User: What surface does this antibody Fv cover on its target, a DUF465 domain-containing protein from Pseudomonadota?

Target: MSLEKQSELRQQLLLLQDEHRAIECTIDEEQLNPLPDQLLMQRHKRRKLQIKEQIVNIENKLLPDIIA

Starting Fv: VH: QVQLVQSGAEVKKPGASVKVSCKASGYTFTTYEMHWVRQAPGQGLEWMGETFPRDGGTTYNEKFKGKATMTRDTSTSTAYMELSSLRSEDTAVYYCTIDLNVVTSEWYWGQGTLVTVSS VL: DIVMTQTPLSLSVTPGQPASISCRSSQSLLTSNGFSSLEWYLQKPGQSPKLLIYKASNRASGVPDRFSGSGSGTGFTLKISRVEAEDVGVYYCFQELHVPPTFGGGTKLEIK

Backbone model:
Amino acid sequence: MSLEKQSELRQQLLLLQDEHRAIECTIDEEQLNPLPDQLLMQRHKRRKLQIKEQIVNIENKLLPDIIA
Amino acid sequence: QVQLVQSGAEVKKPGASVKVSCKASGYTFTTYEMHWVRQAPGQGLEWMGETFPRDGGTTYNEKFKGKATMTRDTSTSTAYMELSSLRSEDTAVYYCTIDLNVVTSEWYWGQGTLVTVSS
Amino acid sequence: DIVMTQTPLSLSVTPGQPASISCRSSQSLLTSNGFSSLEWYLQKPGQSPKLLIYKASNRASGVPDRFSGSGSGTGFTLKISRVEAEDVGVYYCFQELHVPPTFGGGTKLEIK
Repeated sequence: MSLEKQSELRQQLLLLQDEHRAIECTIDEEQLNPLPDQLLMQRHKRRKLQIKEQIVNIENKLLPDIIA
Repeated sequence: QVQLVQSGAEVKKPGASVKVSCKASGYTFTTYEMHWVRQAPGQGLEWMGETFPRDGGTTYNEKFKGKATMTRDTSTSTAYMELSSLRSEDTAVYYCTIDLNVVTSEWYWGQGTLVTVSS
Repeated sequence: DIVMTQTPLSLSVTPGQPASISCRSSQSLLTSNGFSSLEWYLQKPGQSPKLLIYKASNRASGVPDRFSGSGSGTGFTLKISRVEAEDVGVYYCFQELHVPPTFGGGTKLEIK
């Protein structure tokens, strides 16, 4: 796998990590709602699962950083 | 490569039922909602509902509750939509579709299944 | 249900000329993250719909840069800077922020 492909995967990982933090924030905010939208909460939790899967898939394709 | 392959066209009489299949490949079937969208001849697109294959949970558009039943078989990675008590207004192309990109939107669509209901 | 209203219903364009399609939602599509959850699709004759634009203004992978989206909240526009023959089809706006997800009525693009 080329260095260019590795760089693309690392960029995708950063975007997924940002999305993971955003969806966790959204879920936490909705959990504090006294009248929560159950369908919306269900969709958010499923999205979180999807994000986690894609993070793991990318991490399995990354080569170790020589400095790390 | 992600692929959704639907069952072939069906011709049915009013009052019958039909079951459309959508076989998925190229991704983890259980993790992503399978959506169903219909398009009547010469008309626009209409979201019918979704199934979450991991647990079989469904959300239906209220318009199609009682008309459509959405199921799946995780052992064959296949989603199903059954339409009951068919009427001529159920004549349409039915699509299965999924969104696999959690950062953007990246929808993959089946080729469509034409269901014709005629007396 | 969120109503998505597209204008015009059809559009006939000379190749090489620009085209513009509008979509208005009956409720705001603005998310708490500051993005508008609005997508644009093209359905070419005899084909399944294909995504062009997501989050109102971002081009999907493989979509030419002559396509651009703009707008926020309730009003959105898809522009094609130079229409080509392969752009023929029906364009739909779509939202899934609110349940049920809904499509616009479609705008048919034809070549003069």

Advisor: It covers a helical face, mainly from Arg43 to Gln54, plus Leu15 and Leu16. The structures and binding outcomes here are all predictions, with no measurements behind them. Binder residues carry VH or VL, and the rest are the target's. Numbering is sequential along each chain, and the parent is the best design so far.

User: What does tyrosine in place of VH Glu50 do?

Advisor: The glutamate forms salt bridges with Arg43 and Arg46. The mutant is expected to be a weaker binder. It has no reliable pose, but losing a negative charge beside these arginines is a plausible cause.

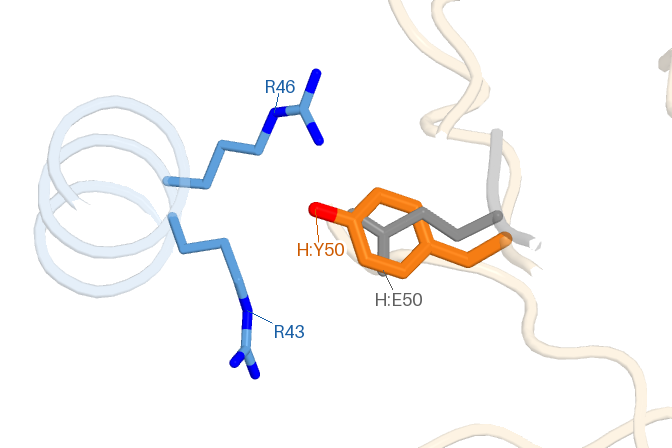
Tyrosine (orange) in place of VH Glu50 (gray), with the target's Arg43 and Arg46 in blue. Only one of the repeated predictions is pictured each time, with dashes for its possible hydrogen bonds; the discussion ignores those that don't recur across predictions.

User: And aspartate in place of VH Thr31, prolines in place of VH Arg54 and Thr59, and glutamine in place of VL Asn33?

Advisor: VH Thr31 hydrogen-bonds to Gln50 and Glu53, VH Arg54 rests against Leu49, and the others graze the target. Predicted affinity is far lower. The binding mode is uncertain, though aspartate may repel Glu53 and the prolines may distort CDR-H2.

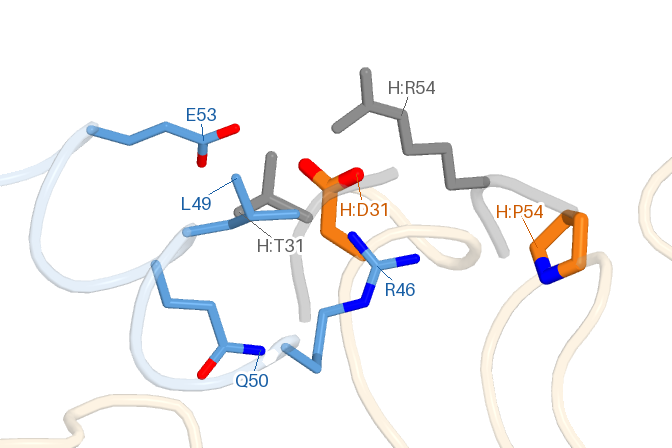
Aspartate and proline in place of VH Thr31 and Arg54, near the target's Leu49 and Glu53.

User: What about valine in place of VL Ser32?

Advisor: The serine has no consistent partner. Predicted affinity is essentially unchanged, so the parent stays. Valine meets Ala22, apparently to little effect.

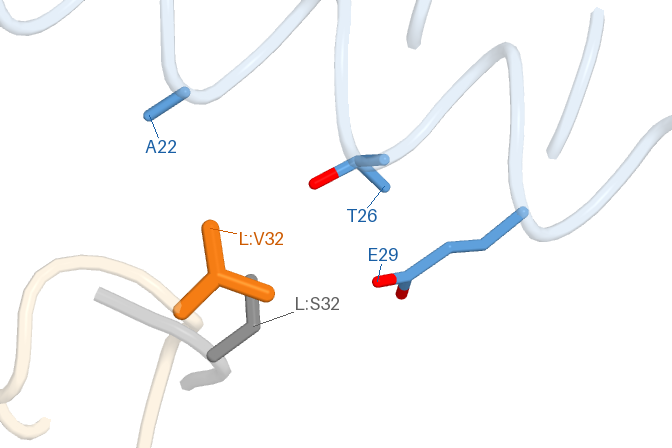
Valine in place of VL Ser32 near Ala22, with the parent overlaid on the mutant's pose.

User: Serine in place of VH Thr31?

Advisor: Besides hydrogen-bonding, the threonine lies against Gln50 and Glu53. Serine is predicted to impair binding. No dependable pose emerges, but since the hydroxyl remains, the missing methyl group may matter.

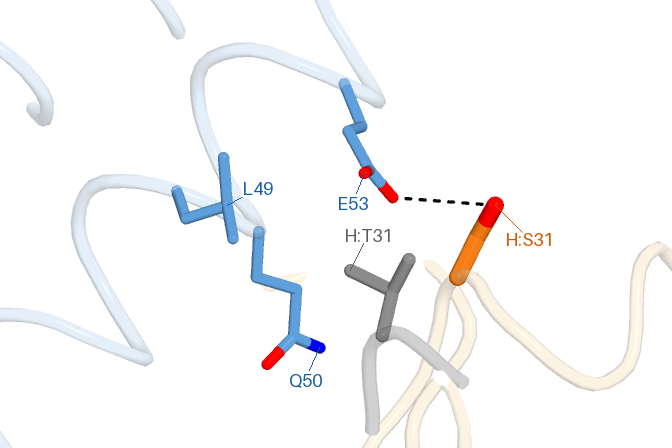
Serine in place of VH Thr31, beside Leu49, Gln50 and Glu53.

User: Histidine in place of VH Glu33?

Advisor: This glutamate sits against Arg46 and hydrogen-bonds to Gln50. The mutation is expected to hurt. Its contacts are unresolved; a mostly neutral ring may substitute poorly for the carboxylate.

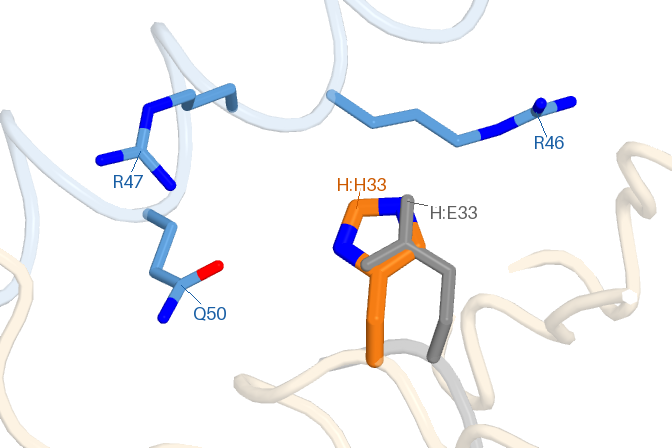
Histidine in place of VH Glu33, near Arg46, Arg47 and Gln50.

User: Within VH, what about asparagine in place of Tyr32, threonine in place of Glu33, aspartate in place of Glu50 and lysine in place of Gly57?

Advisor: In order, the originals bond to Glu53 and Gln54, bond to Gln50, pair with Arg43 and Arg46, and skim Arg46. The result is a predicted loss, without a trustworthy pose. Shorter side chains may miss their partners, and lysine may repel Arg46.

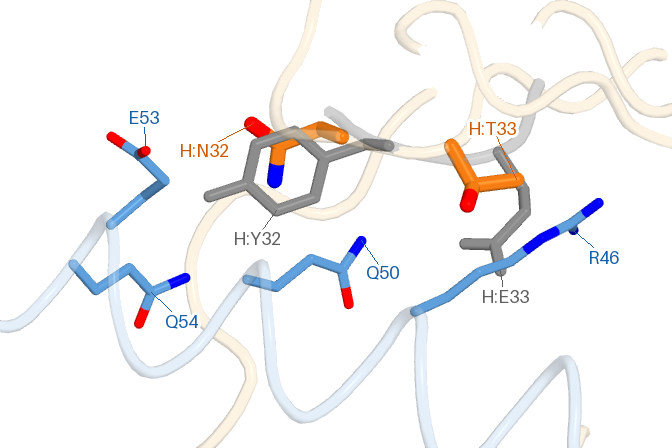
Asparagine and threonine in place of VH Tyr32 and Glu33, near the target's Arg46, Gln50 and Gln54.

User: How about valine in place of VH Thr28, aspartate in place of VH Thr31, glycine in place of VH Asp55 and proline in place of VL Leu97?

Advisor: Only VH Thr31, on Gln50 and Glu53, makes substantial contact. This mutant is expected to be a much weaker binder, and its placement is unclear. Aspartate near Glu53 is again a suspect, though not isolated.

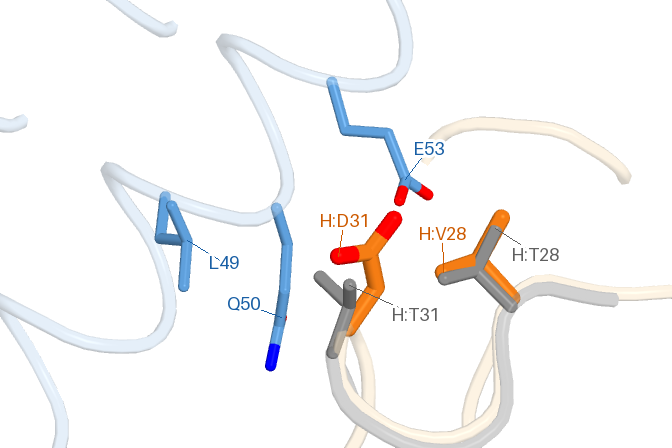
Valine and aspartate in place of VH Thr28 and Thr31, overlaid on the parent's pose near Glu53.

User: Tryptophan in place of VH Thr59, with tyrosine in place of VH Val102?

Advisor: The threonine brushes Leu39 and Gln42, while the valine nestles among Arg47, Gln50, Ile51 and Gln54. A large loss is predicted. With no settled pose, I can only infer that tyrosine may overfill the valine's niche.

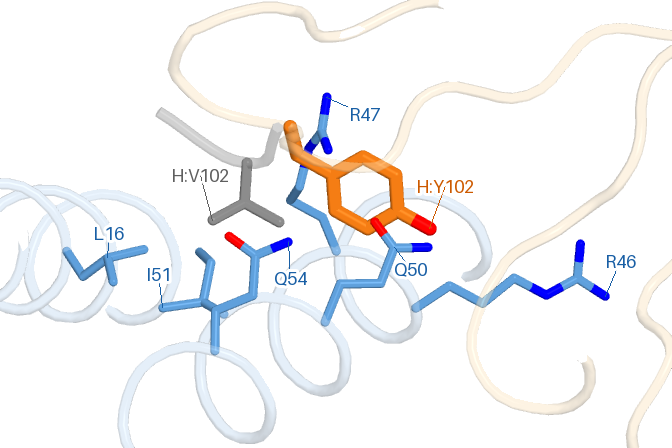
Tyrosine in place of VH Val102, overlaid on the parent's pose among Arg47, Gln50, Ile51 and Gln54.

User: Isoleucine in place of VH Thr31?

Advisor: Threonine bonds to Glu53 through its hydroxyl and has a backbone hydrogen bond with Gln50. Isoleucine is predicted to improve binding, and this mutant becomes the parent. It keeps the backbone bond and lies against Glu53 and Leu49, while VH Arg54 loses its hold on Leu49. Given serine's result, nonpolar bulk seems worth more here than a hydroxyl.

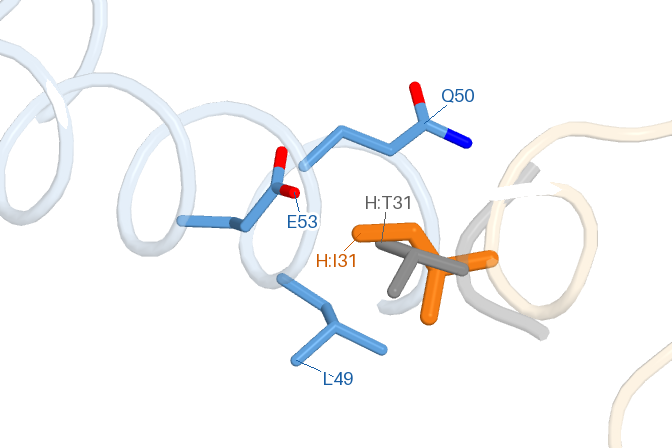
Isoleucine in place of VH Thr31, beside Leu49, Gln50 and Glu53.

User: Asparagine in place of VH Glu33?

Advisor: In this parent, the glutamate hydrogen-bonds to Gln50. Predicted affinity is much lower. Asparagine hardly reaches Arg46 or Gln50, although VH Glu50 gains contact with Arg43. As with histidine, glutamate's reach and charge are probably missed.

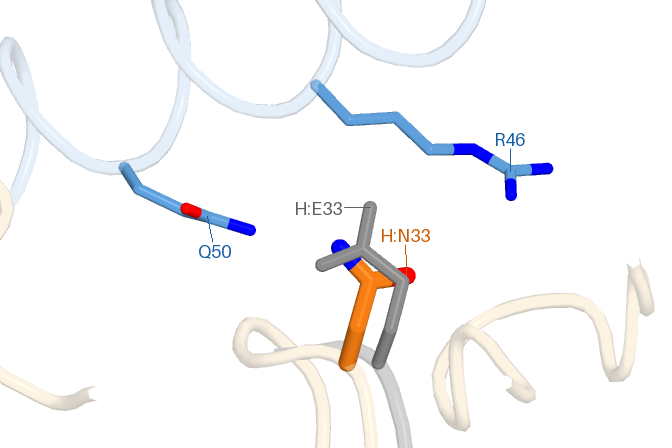
Asparagine in place of VH Glu33, near Arg46 and Gln50.

User: Tryptophan in place of VH Phe52, with isoleucine in place of VH Val103?

Advisor: The phenylalanine lies on Arg46, and the valine on Leu15 and Leu16. The pair is expected to help, and both carry forward. Tryptophan spans Arg46 and Leu49, isoleucine keeps its leucine partners, and VH Glu33 and VH Glu50 gain salt bridges to Arg46. Both larger side chains may bury more surface, so neither gets sole credit.

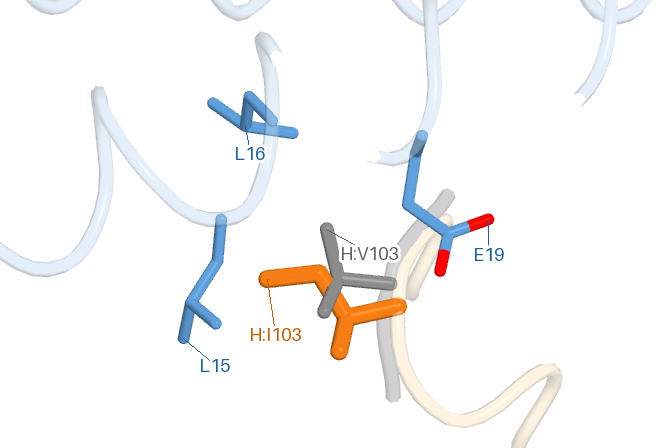
Isoleucine in place of VH Val103, beside Leu15, Leu16 and Glu19.

User: Valine in place of VH Leu100?

Advisor: The leucine makes a backbone hydrogen bond to Gln54. Valine brings a predicted loss. That bond survives, but VH Asp99 loses its salt bridge to Arg47, and VL Asn33 slips off Ala22. Branching nearer the backbone may shift CDR-H3.

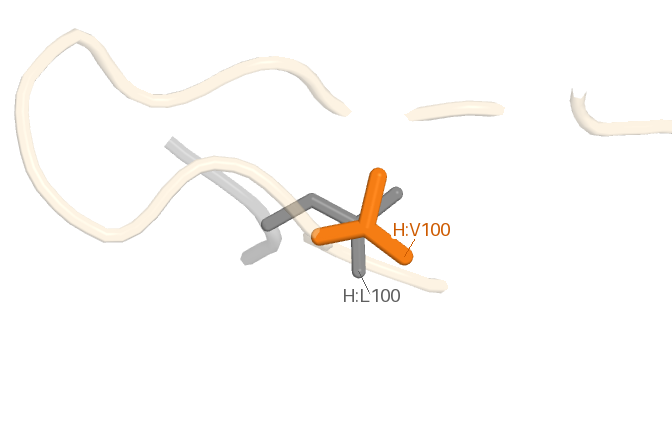
Valine in place of VH Leu100, with no target residue near enough to show.

User: Threonine in place of VH Ile31, with phenylalanine in place of VH Trp52?

Advisor: Both current residues touch Leu49, with isoleucine also on Glu53 and tryptophan on Arg46. Reverting them is expected to hurt. Threonine touches Leu49 and regains its Glu53 bond, but phenylalanine misses Leu49, and the salt bridges from VH Glu33 and VH Asp99 disappear. The restored bond apparently cannot compensate.

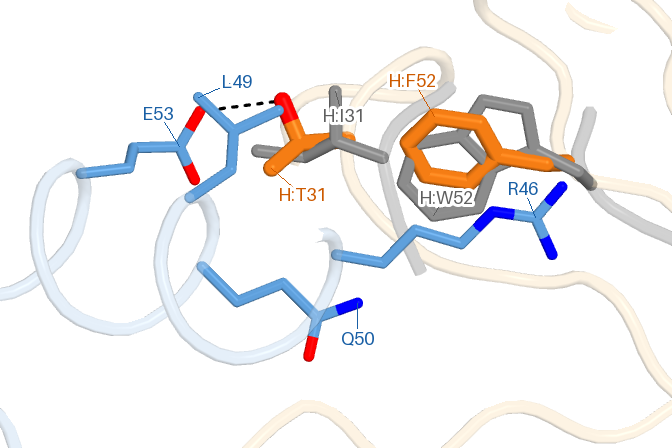
Threonine and phenylalanine in place of VH Ile31 and Trp52, near the target's Arg46, Leu49 and Glu53.

User: Aspartate in place of VH Tyr32, with serine in place of VH Arg54?

Advisor: The tyrosine presses against Gln50 and Glu53 and bonds to Glu53 and Gln54; the arginine only skims Leu49. The pair is predicted to impair binding severely, leaving no credible pose. Trading the ring for an acid beside Glu53 is the likelier cause.

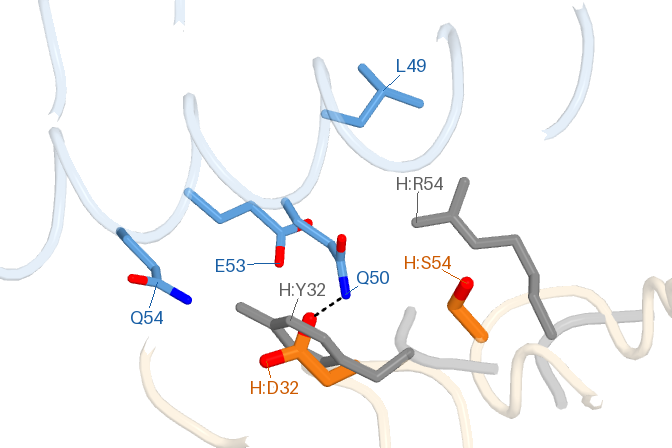
Aspartate and serine in place of VH Tyr32 and Arg54, near the target's Leu49, Glu53 and Gln54.

User: Valine in place of VH Ile103, with serine in place of VL Val99?

Advisor: The isoleucine covers Leu15 and Leu16, and VL Val99 leans on Arg43. Predicted affinity is lower. The new valine still meets the leucines, but serine leaves Arg43 and merely grazes Leu39. VH Glu50 and VH Asp99 lose salt bridges to Arg43 and Arg47, respectively, suggesting a looser fit.

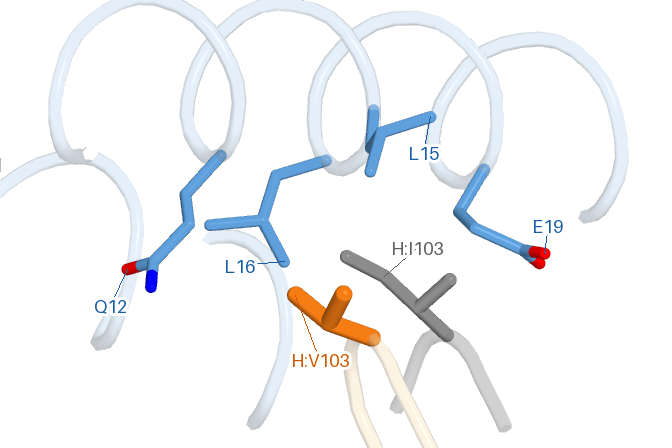
Valine in place of VH Ile103, near Gln12, Leu15 and Leu16.

User: What about serine in place of VH Ile31, asparagine in place of VH Glu33, and leucines in place of VH Asp99 and VL Asn33?

Advisor: The isoleucine contacts Leu49 and Glu53, the acids pair with Arg46 and Arg47, and VL Asn33 touches Ala22. The predicted loss is large, and the new contacts are unknown. Serine and asparagine at these VH positions were each unfavorable alone, so they probably contribute.

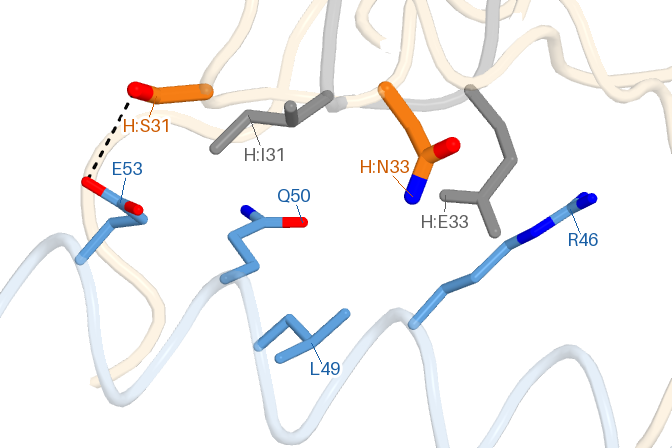
Serine and asparagine in place of VH Ile31 and Glu33, near the target's Arg46, Leu49 and Gln50.

User: What about serine in place of VH Gly57, leucines in place of VH Asp99 and Val102, and valine in place of VL Ser32?

Advisor: The glycine has no stable contact, the aspartate pairs with Arg47, VH Val102 occupies the niche by Ile51, and VL Ser32 brushes Thr26 and Glu29. This mutant is expected to be a stronger binder and becomes the parent.

VH Ser57 hydrogen-bonds to Arg46, VH Leu102 fills the same niche, and VL Val32 settles against Thr26 and Glu29. VH Leu99 scarcely meets Arg47, which now pairs with VL Glu96, and VH Ile103 reaches Gln12. These additions seem to outweigh the lost salt bridges, including those from VH Glu33 and VH Glu50 to Arg46, but no single mutation can be credited.

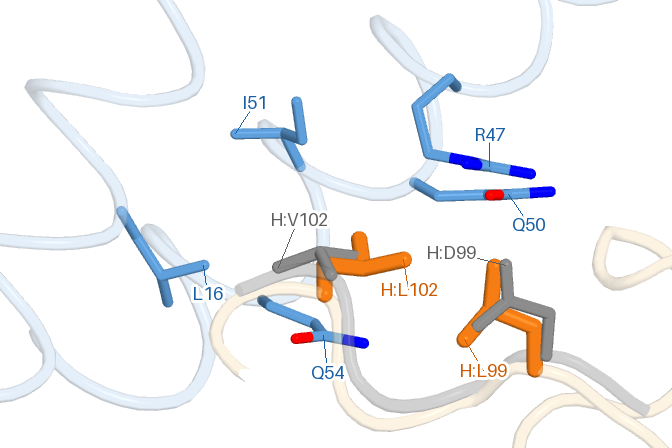
Leucines in place of VH Asp99 and Val102, near the target's Arg47, Gln50, Ile51 and Gln54.

User: Which design is best overall?

Advisor: This latest parent, with far higher predicted affinity than the start and a moderately confident interface. It carries VH Ile31, Trp52, Ser57, Leu99, Leu102 and Ile103, plus VL Val32.

Final Fv: VH: QVQLVQSGAEVKKPGASVKVSCKASGYTFTIYEMHWVRQAPGQGLEWMGETWPRDGSTTYNEKFKGKATMTRDTSTSTAYMELSSLRSEDTAVYYCTILLNLITSEWYWGQGTLVTVSS VL: DIVMTQTPLSLSVTPGQPASISCRSSQSLLTVNGFSSLEWYLQKPGQSPKLLIYKASNRASGVPDRFSGSGSGTGFTLKISRVEAEDVGVYYCFQELHVPPTFGGGTKLEIK

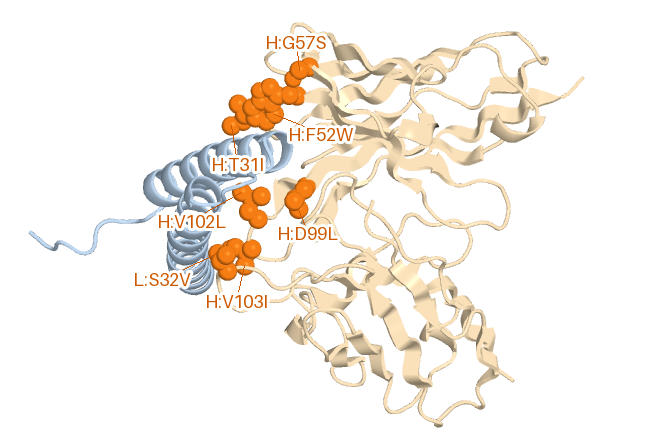
The final complex, with the target pale blue, the binder pale orange and the mutated side chains as orange spheres.

User: What does this target want from a binder?

Advisor: The predictions favor nonpolar side chains sized to their sites: VH Ile31 and VH Trp52 around Leu49, an aliphatic residue at VH 102 beside Ile51, and another at VH 103 over Leu15 and Leu16. They also favor keeping the polar anchors, with VH Tyr32 bonding to Glu53 and Gln54, and VH Glu33 to Gln50. The target's arginines appear to suit acids at VH 50 and VL 96, with VL Val99 against Arg43.

They disfavor serine at VH 31, histidine or asparagine at VH 33, tyrosine at VH 50 and valine at VH 100. Acids facing Glu53, prolines in the loops and an aromatic ring at VH 102 also look risky, though that evidence comes only from combined mutations.